# Tuning a minibinder against a pentapeptide repeat protein

The binder covers an exposed β-strand edge, with the loops and hydrophobic side chains beside it, on a pentapeptide repeat-containing protein from an unclassified Frigoribacterium. All the structures and binding effects described here are computed predictions, and none has been measured.

Target sequence: MRVERPRWGSAELFDAELRSVHLVGGKIDFLNLRGARLTDVVIEGCTIGELDLGGVQALRVALVDCRIGTLDVTRASLSHTDLRTSDFSRIDGFEGLRGATIDELQLATFAPTMAAHLGLVVG

Starting binder, 63 residues: NNYELESTLIRFLDDDGETIELTFRFRDGDEVKTETREIPAADLAAYMTDEGLAELMRAAVAQ

The binder's first strand pairs with the target's edge: Thr8, Ile10 and Phe12 form backbone hydrogen bonds along target Ser20, His22 and Val24. From the binder's first helix, Leu44 and Met48 rest against target Leu13. Each design below mutates the working design, meaning the best binder so far.

## 1. T8H/F12V

Thr8 hydrogen-bonds to the backbone of target Ser20 and His22. Phe12 bonds to target Val24 and lies against Leu23, Gly26, Ile28 and Cys46. With both replaced, the modelled interface deteriorates, and the starting design stays.

The variant cannot be placed reliably on the target. Valine may be too small for the space the ring filled, though histidine could also be responsible.

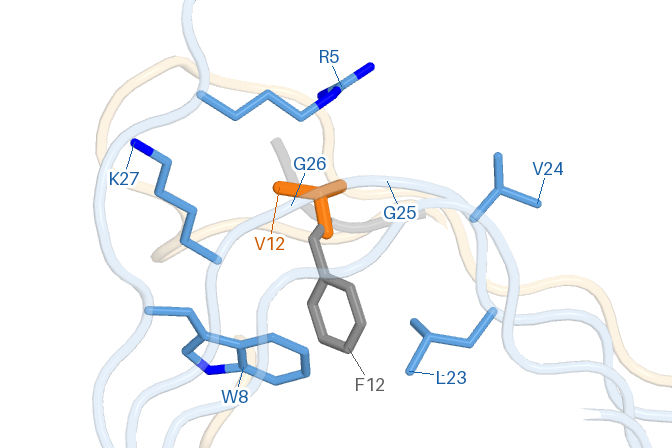
F12V near target Trp8, Leu23, Val24 and Gly26, with the old side chain gray, the new one orange and target residues blue. These views use one predicted model apiece and draw its polar contacts as dashes; the text goes by what most predictions agree on, which may be fewer bonds.

## 2. M48D

Met48 reaches from the first helix to target Leu13 and Leu18. Aspartate here is predicted to destabilize the complex and is dropped.

No dependable binding mode emerges. A short, charged side chain probably suits these leucines poorly, since it would have to shed water without gaining a polar partner.

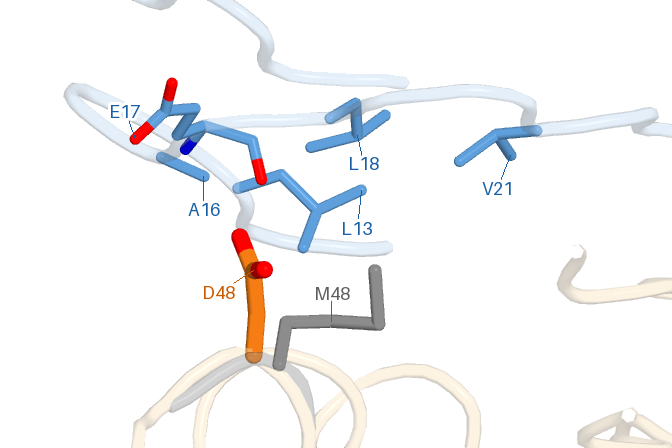
M48D laid onto the earlier design's pose, beside target Leu13, Leu18 and Val21.

## 3. E18K

Glu18 sits in a binder loop and just grazes target Gly9. Reversing its charge gives a far better predicted binder, which becomes the working design.

Lys18 itself only brushes target Arg7 and Gly9, but its neighbours rearrange. Binder Asp16 settles against target Trp8 and takes over the backbone bond to Gly9 from binder Gly17, while binder Phe12 loses contact with target Gly26 and Cys46. Removing a negative charge may ease repulsion within this acidic loop and let it fit the target better.

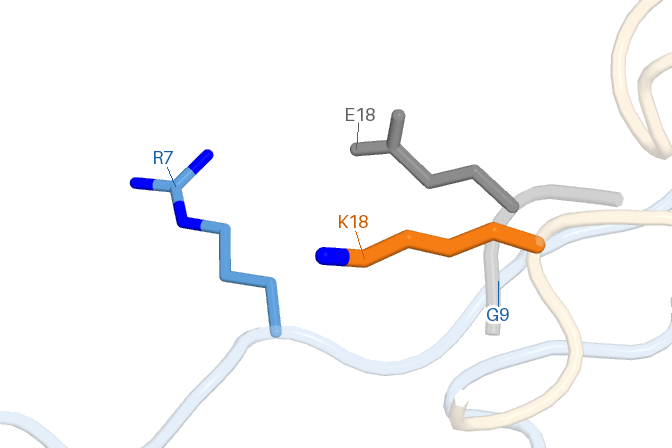
E18K beside target Arg7 and Gly9.

## 4. S7D/D16A

Ser7 lightly touches target Ser20, while Asp16 leans on target Trp8 and bonds to the Gly9 backbone. The modelled interface deteriorates sharply, so neither mutation is kept.

Asp7 remains near target Ser20, but Ala16 makes only glancing contacts and lacks the hydrogen bond. Loss of this loop attachment is a plausible cause, although aspartate is also a poor strand former.

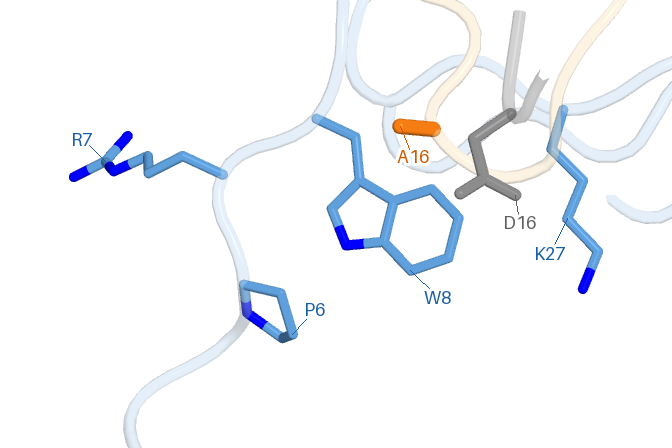
D16A near target Pro6, Arg7, Trp8 and Lys27.

## 5. R11N/F12S

Arg11 skims target Val24, and Phe12 bonds to that residue's backbone while contacting target Ile28. This pair is predicted to destabilize the complex greatly and is discarded.

The binder's position becomes uncertain. As in design 1, shrinking Phe12 may remove needed hydrophobic contact, but the effect of Asn11 cannot be separated out.

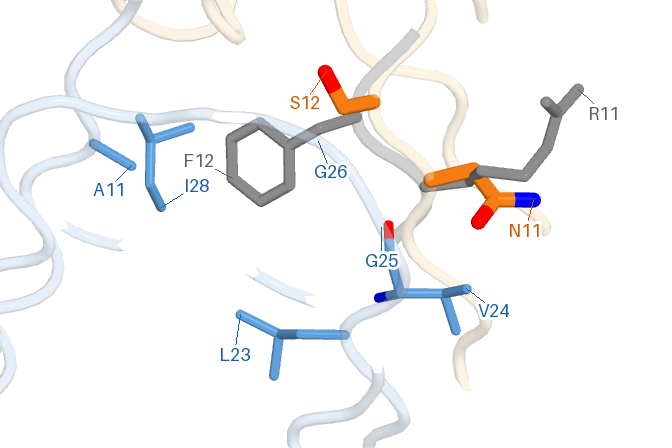
R11N/F12S laid onto the earlier design's pose, near target Leu23, Val24, Gly26 and Ile28.

## 6. T8L/L9F

Thr8 pairs with target Ser20 and His22, and Leu9 lies across target His22 and Val24. Enlarging both yields a much poorer predicted binder, leaving the working design unchanged.

There is no reliable arrangement to inspect. The bulkier side chains might keep the strands from approaching closely enough to pair.

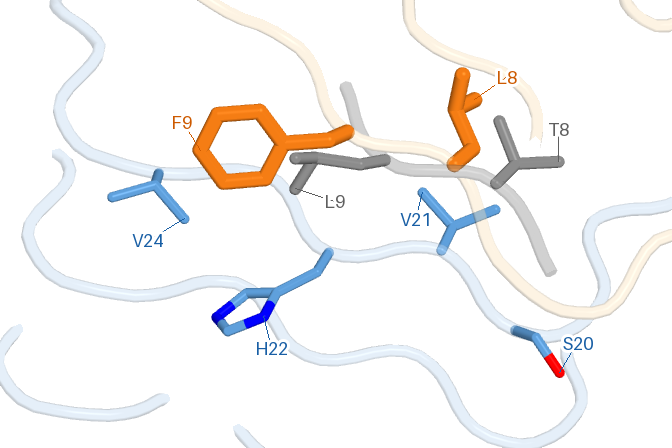
T8L/L9F along target Ser20, Val21, His22 and Val24.

## 7. T8F/P40D

Thr8, bonded to target Ser20 and His22, changes together with Pro40, a third-strand residue with no lasting target contact. The modelled interface deteriorates severely, and both mutations are set aside.

The prediction does not settle on a placement. An aromatic ring may crowd the paired strands, or losing proline may loosen the binder just before its first helix.

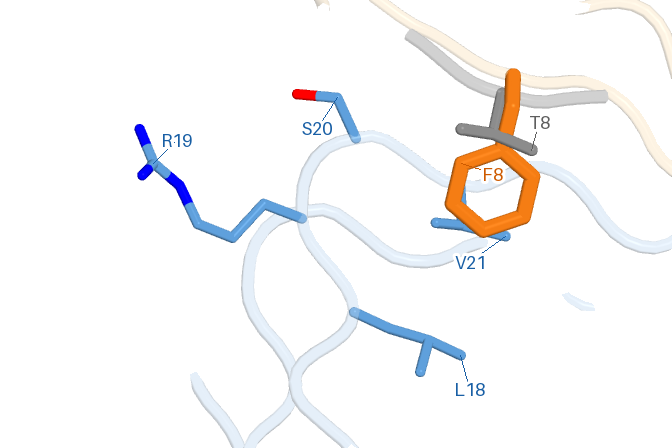
T8F laid onto the earlier design's pose, by target Leu18, Arg19, Ser20 and Val21.

## 8. A41H

Ala41, at the start of the first helix, makes faint contact with target Ser10 and Ala11. Histidine produces a poorer predicted binder and is not retained.

His41 presses against target Gly9, Ser10 and Ile28. Binder Gly17 regains its bond to target Gly9, while binder Asp16 leaves target Trp8. The larger ring may disturb the nearby loop, a reminder that added contacts need not improve a design.

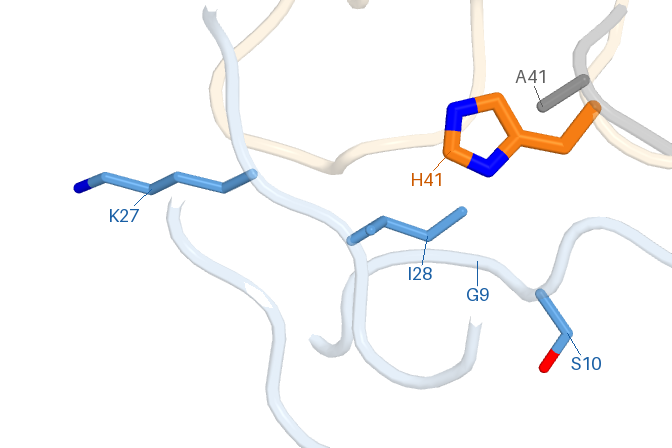
A41H among target Gly9, Ser10, Lys27 and Ile28.

## 9. I20V/A42E

Ile20, in the second strand, has no persistent target contact, and Ala42, in the first helix, grazes target Ser10. The modelled interface improves, so both mutations join E18K in the working design.

Neither new residue gains a contact. Elsewhere, binder Phe12 now lies against target Gly25 and Gly26, and binder Met48 against target Leu18, while binder Asp16 loses its contact with target Trp8. The pair may reseat the binder subtly, but neither mutation can be credited alone.

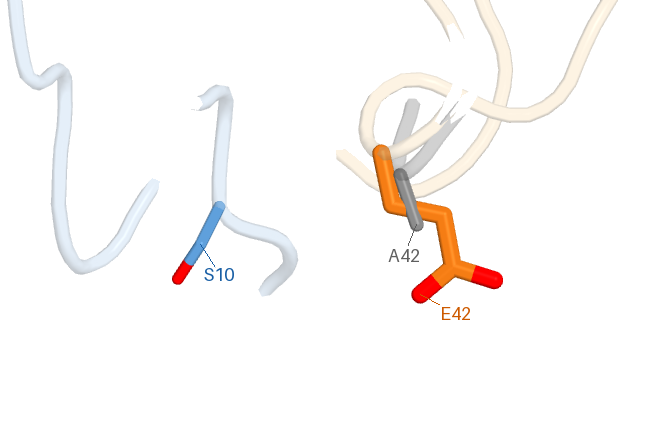
A42E next to target Ser10.

## 10. D16I/L44F

Asp16 bonds to the backbone of target Gly9, and Leu44 rests on target Leu13. Replacing them is predicted to destabilize the complex strongly, so the working design stands.

The variant finds no trustworthy docking position. Branched isoleucine may resist the loop shape that aspartate allows, and phenylalanine may be too large beside target Leu13.

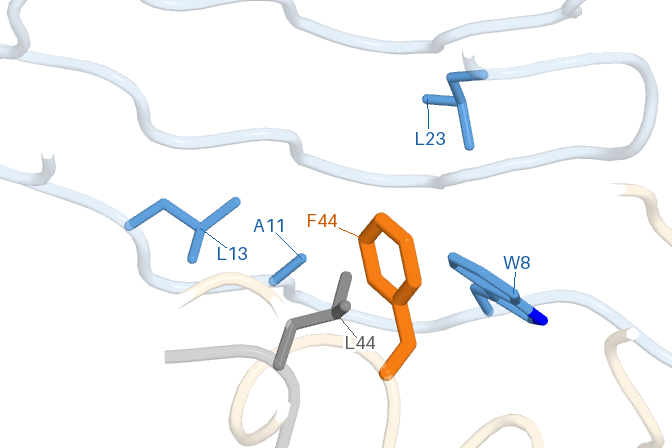
L44F near target Trp8, Ala11, Leu13 and Leu23.

## 11. T8A/D15A

Thr8 pairs with target Ser20 and His22, while Asp15, in the loop, brushes target Trp8 and Lys27. The double alanine variant is a far poorer predicted binder and goes no further.

Its placement is unresolved. Crowding is an unlikely explanation this time. Alanine favors strands less than threonine does, and removing Asp15 may also weaken an attraction to target Lys27.

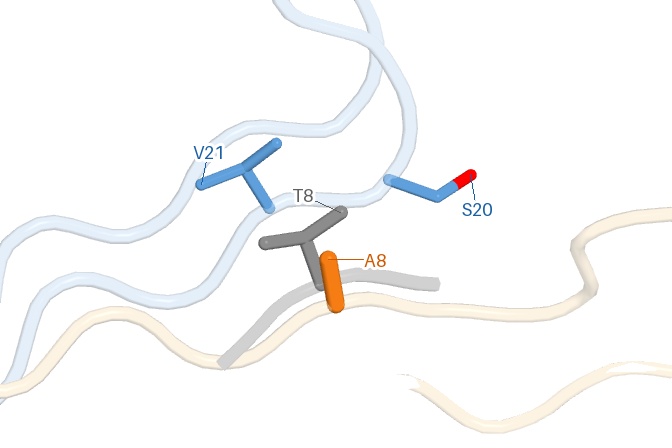
T8A beside target Ser20 and Val21.

## 12. T8S/G17Y

Both residues make backbone bonds, Thr8 to target Ser20 and His22, and Gly17 now to target Lys27. The modelled interface deteriorates greatly, and the pair is dropped.

No bound arrangement is predicted with confidence. Serine keeps threonine's hydroxyl but, like every replacement tried here, lacks its strand-favoring β-branch. Tyrosine may also strain a turn that relies on glycine's flexibility.

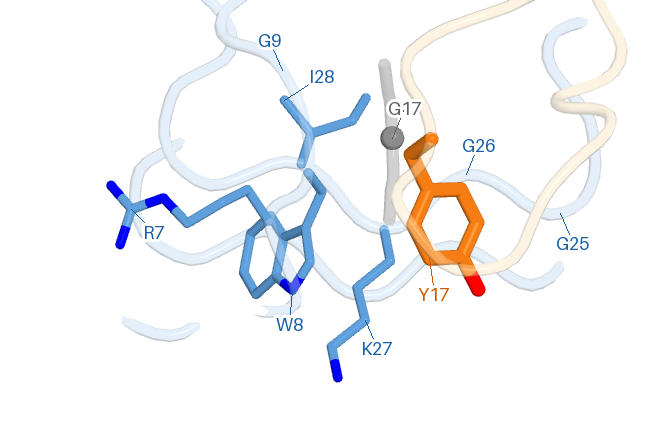
G17Y near target Arg7, Trp8, Gly9 and Lys27.

## 13. L5P

Leu5 lies early in the first strand and makes no sustained contact with the target. Proline is predicted to destabilize the complex markedly, so leucine stays.

Pro5 also remains off the target. Binder Met48 gains contact with target Leu13, and binder Asp50 forms a salt bridge with target Arg19, but these gains do not explain the result. Proline lacks a backbone NH and probably disrupts the binder's own sheet.

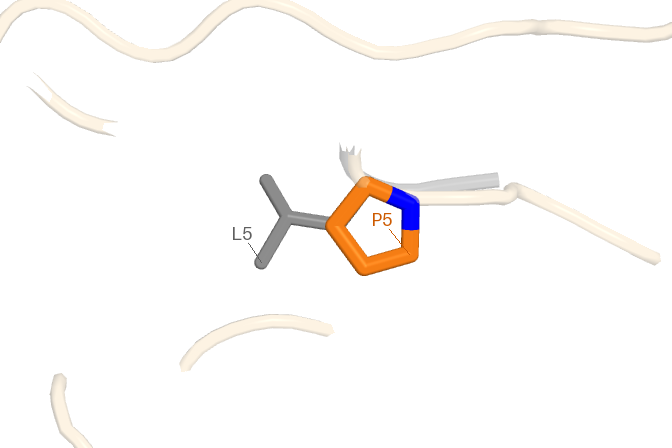
L5P, with no target residue close enough to be drawn.

## 14. K18E

Lys18 lightly touches target Arg7, Trp8 and Gly9, and this mutation restores the original glutamate. The result is a much poorer predicted binder, and lysine is kept.

Glu18 still skims target Arg7 and Gly9, so direct contacts explain little. Together with design 3, the reversal isolates a strong predicted preference for lysine over glutamate. Simple attraction to target Arg7 would favor the opposite, which suggests that charge balance within the binder's loop matters more.

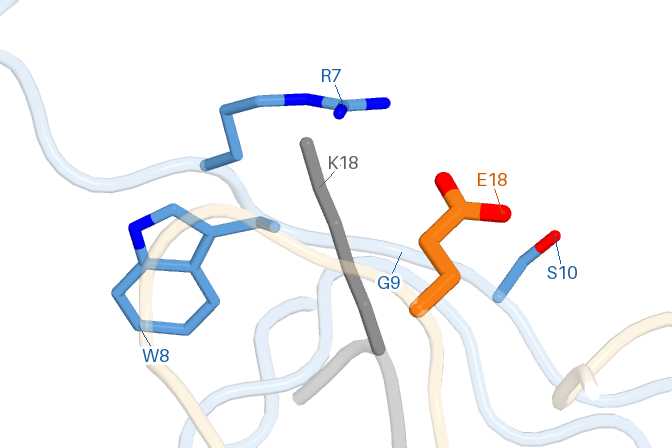
K18E beside target Arg7, Trp8, Gly9 and Ser10.

## 15. D15V/L44Y

Asp15 sits at the fringe of target Trp8 and Lys27, and Leu44 meets target Leu13. With valine and tyrosine, the modelled interface deteriorates steeply, and neither is carried forward.

Tyr44 still reaches target Leu13, but Val15 has no stable contact and the binder shifts. Its Phe12 picks up target Trp8, while its loop loses the backbone bonds to target Gly9 and Lys27. As in design 10, either an aromatic at position 44 or a branched residue in the loop could spoil the fit.

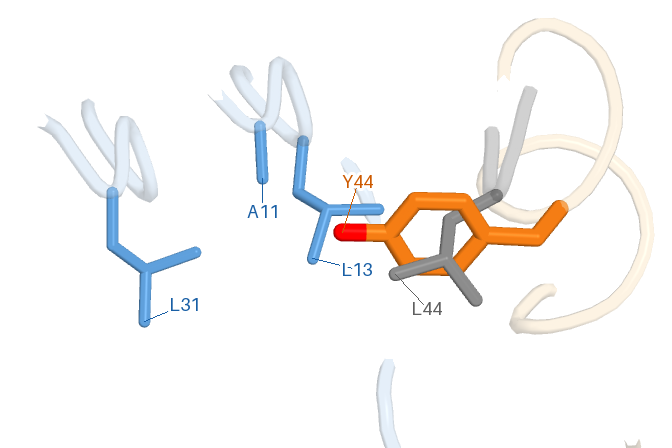
L44Y near target Ala11, Leu13 and Leu31.

## 16. L53K/M57K

Leu53 and Met57 belong to the second helix, and neither touches the target consistently. Two lysines are predicted to stabilize the complex, and both enter the working design.

Lys53 just reaches target Glu17, Lys57 stays clear, and binder Thr8 gains contact with target Val21. No salt bridge appears, but longer-range attraction or better charge balance on this acidic binder may help. The share of each lysine is unknown.

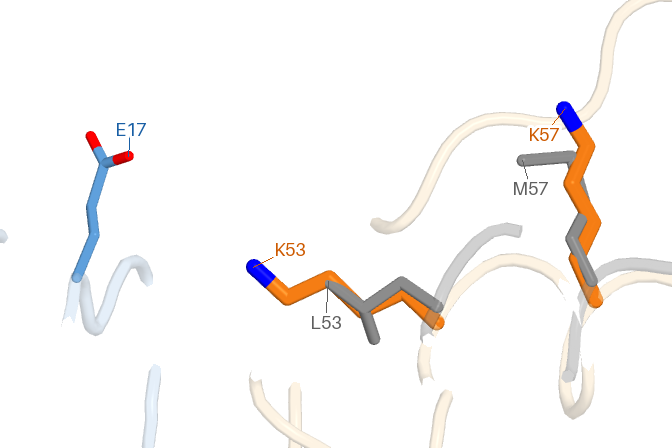
L53K/M57K with target Glu17.

## 17. E6I/I10M

Glu6 grazes target Ser20. Ile10 nestles against target Val21 and Leu23 and bonds to the backbone of His22 and Val24. The variant is a poorer predicted binder, so the working design holds.

Both new residues keep the old contacts. Binder Glu42 even gains a backbone bond to target Ser10, and binder Leu44 gains contact with target Leu13, so the contacts leave the decline unexplained. Flexible methionine may support the strand less well than isoleucine.

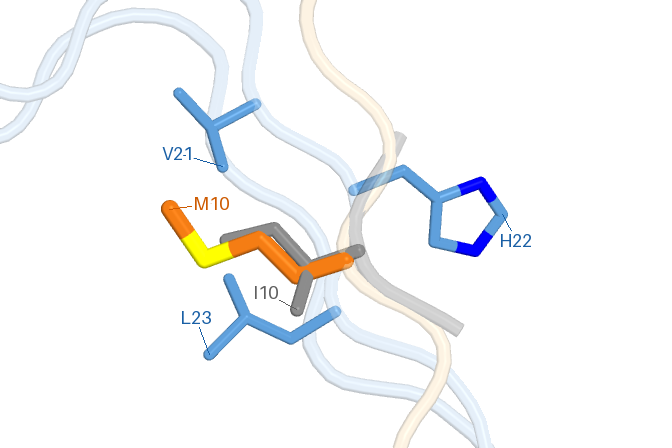
I10M against target Val21, His22 and Leu23.

## The resulting binder

Design 16 is the best overall. It carries E18K/I20V/A42E/L53K/M57K and is a far better predicted binder than the start, with a confidently modelled interface.

Final sequence: NNYELESTLIRFLDDDGKTVELTFRFRDGDEVKTETREIPAEDLAAYMTDEGKAELKRAAVAQ

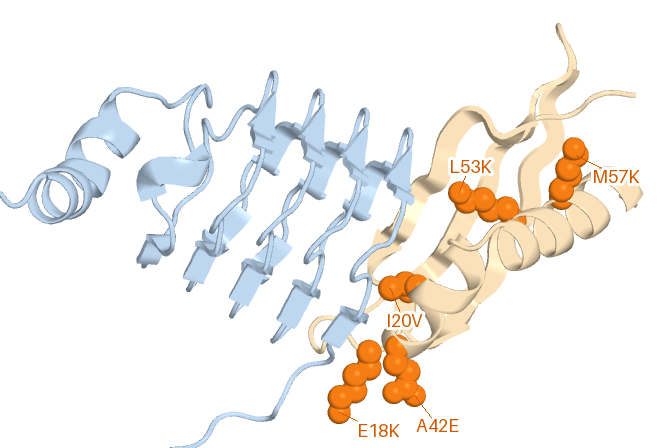
The whole final complex, with the target pale blue, the binder pale orange and side chains that differ from the start as orange spheres.

## What this target wants from a binder

The predictions favor a strand that pairs with target Ser20, His22 and Val24. On the binder, that means β-branched Thr8 and Ile10, hydrophobic Leu9 against target His22, and the ring of Phe12 over target Leu23, Gly25, Gly26 and Ile28. Every design altering these positions fares worse, although each carries two mutations, so the individual preferences are inferred.

Beside the strand, the models favor a loop whose Asp16 and Gly17 bond to the backbone of target Gly9 and Lys27, with lysine rather than glutamate at binder position 18. Nonaromatic hydrophobic residues at positions 44 and 48 appear to suit the patch around target Leu13 and Leu18.

The predictions argue against proline in the first strand, aspartate at position 48, histidine at position 41 and, less certainly, hydrophobic replacements in the loop. The predicted gains all come from positions at or beyond the rim of the interface, with the central strand left intact.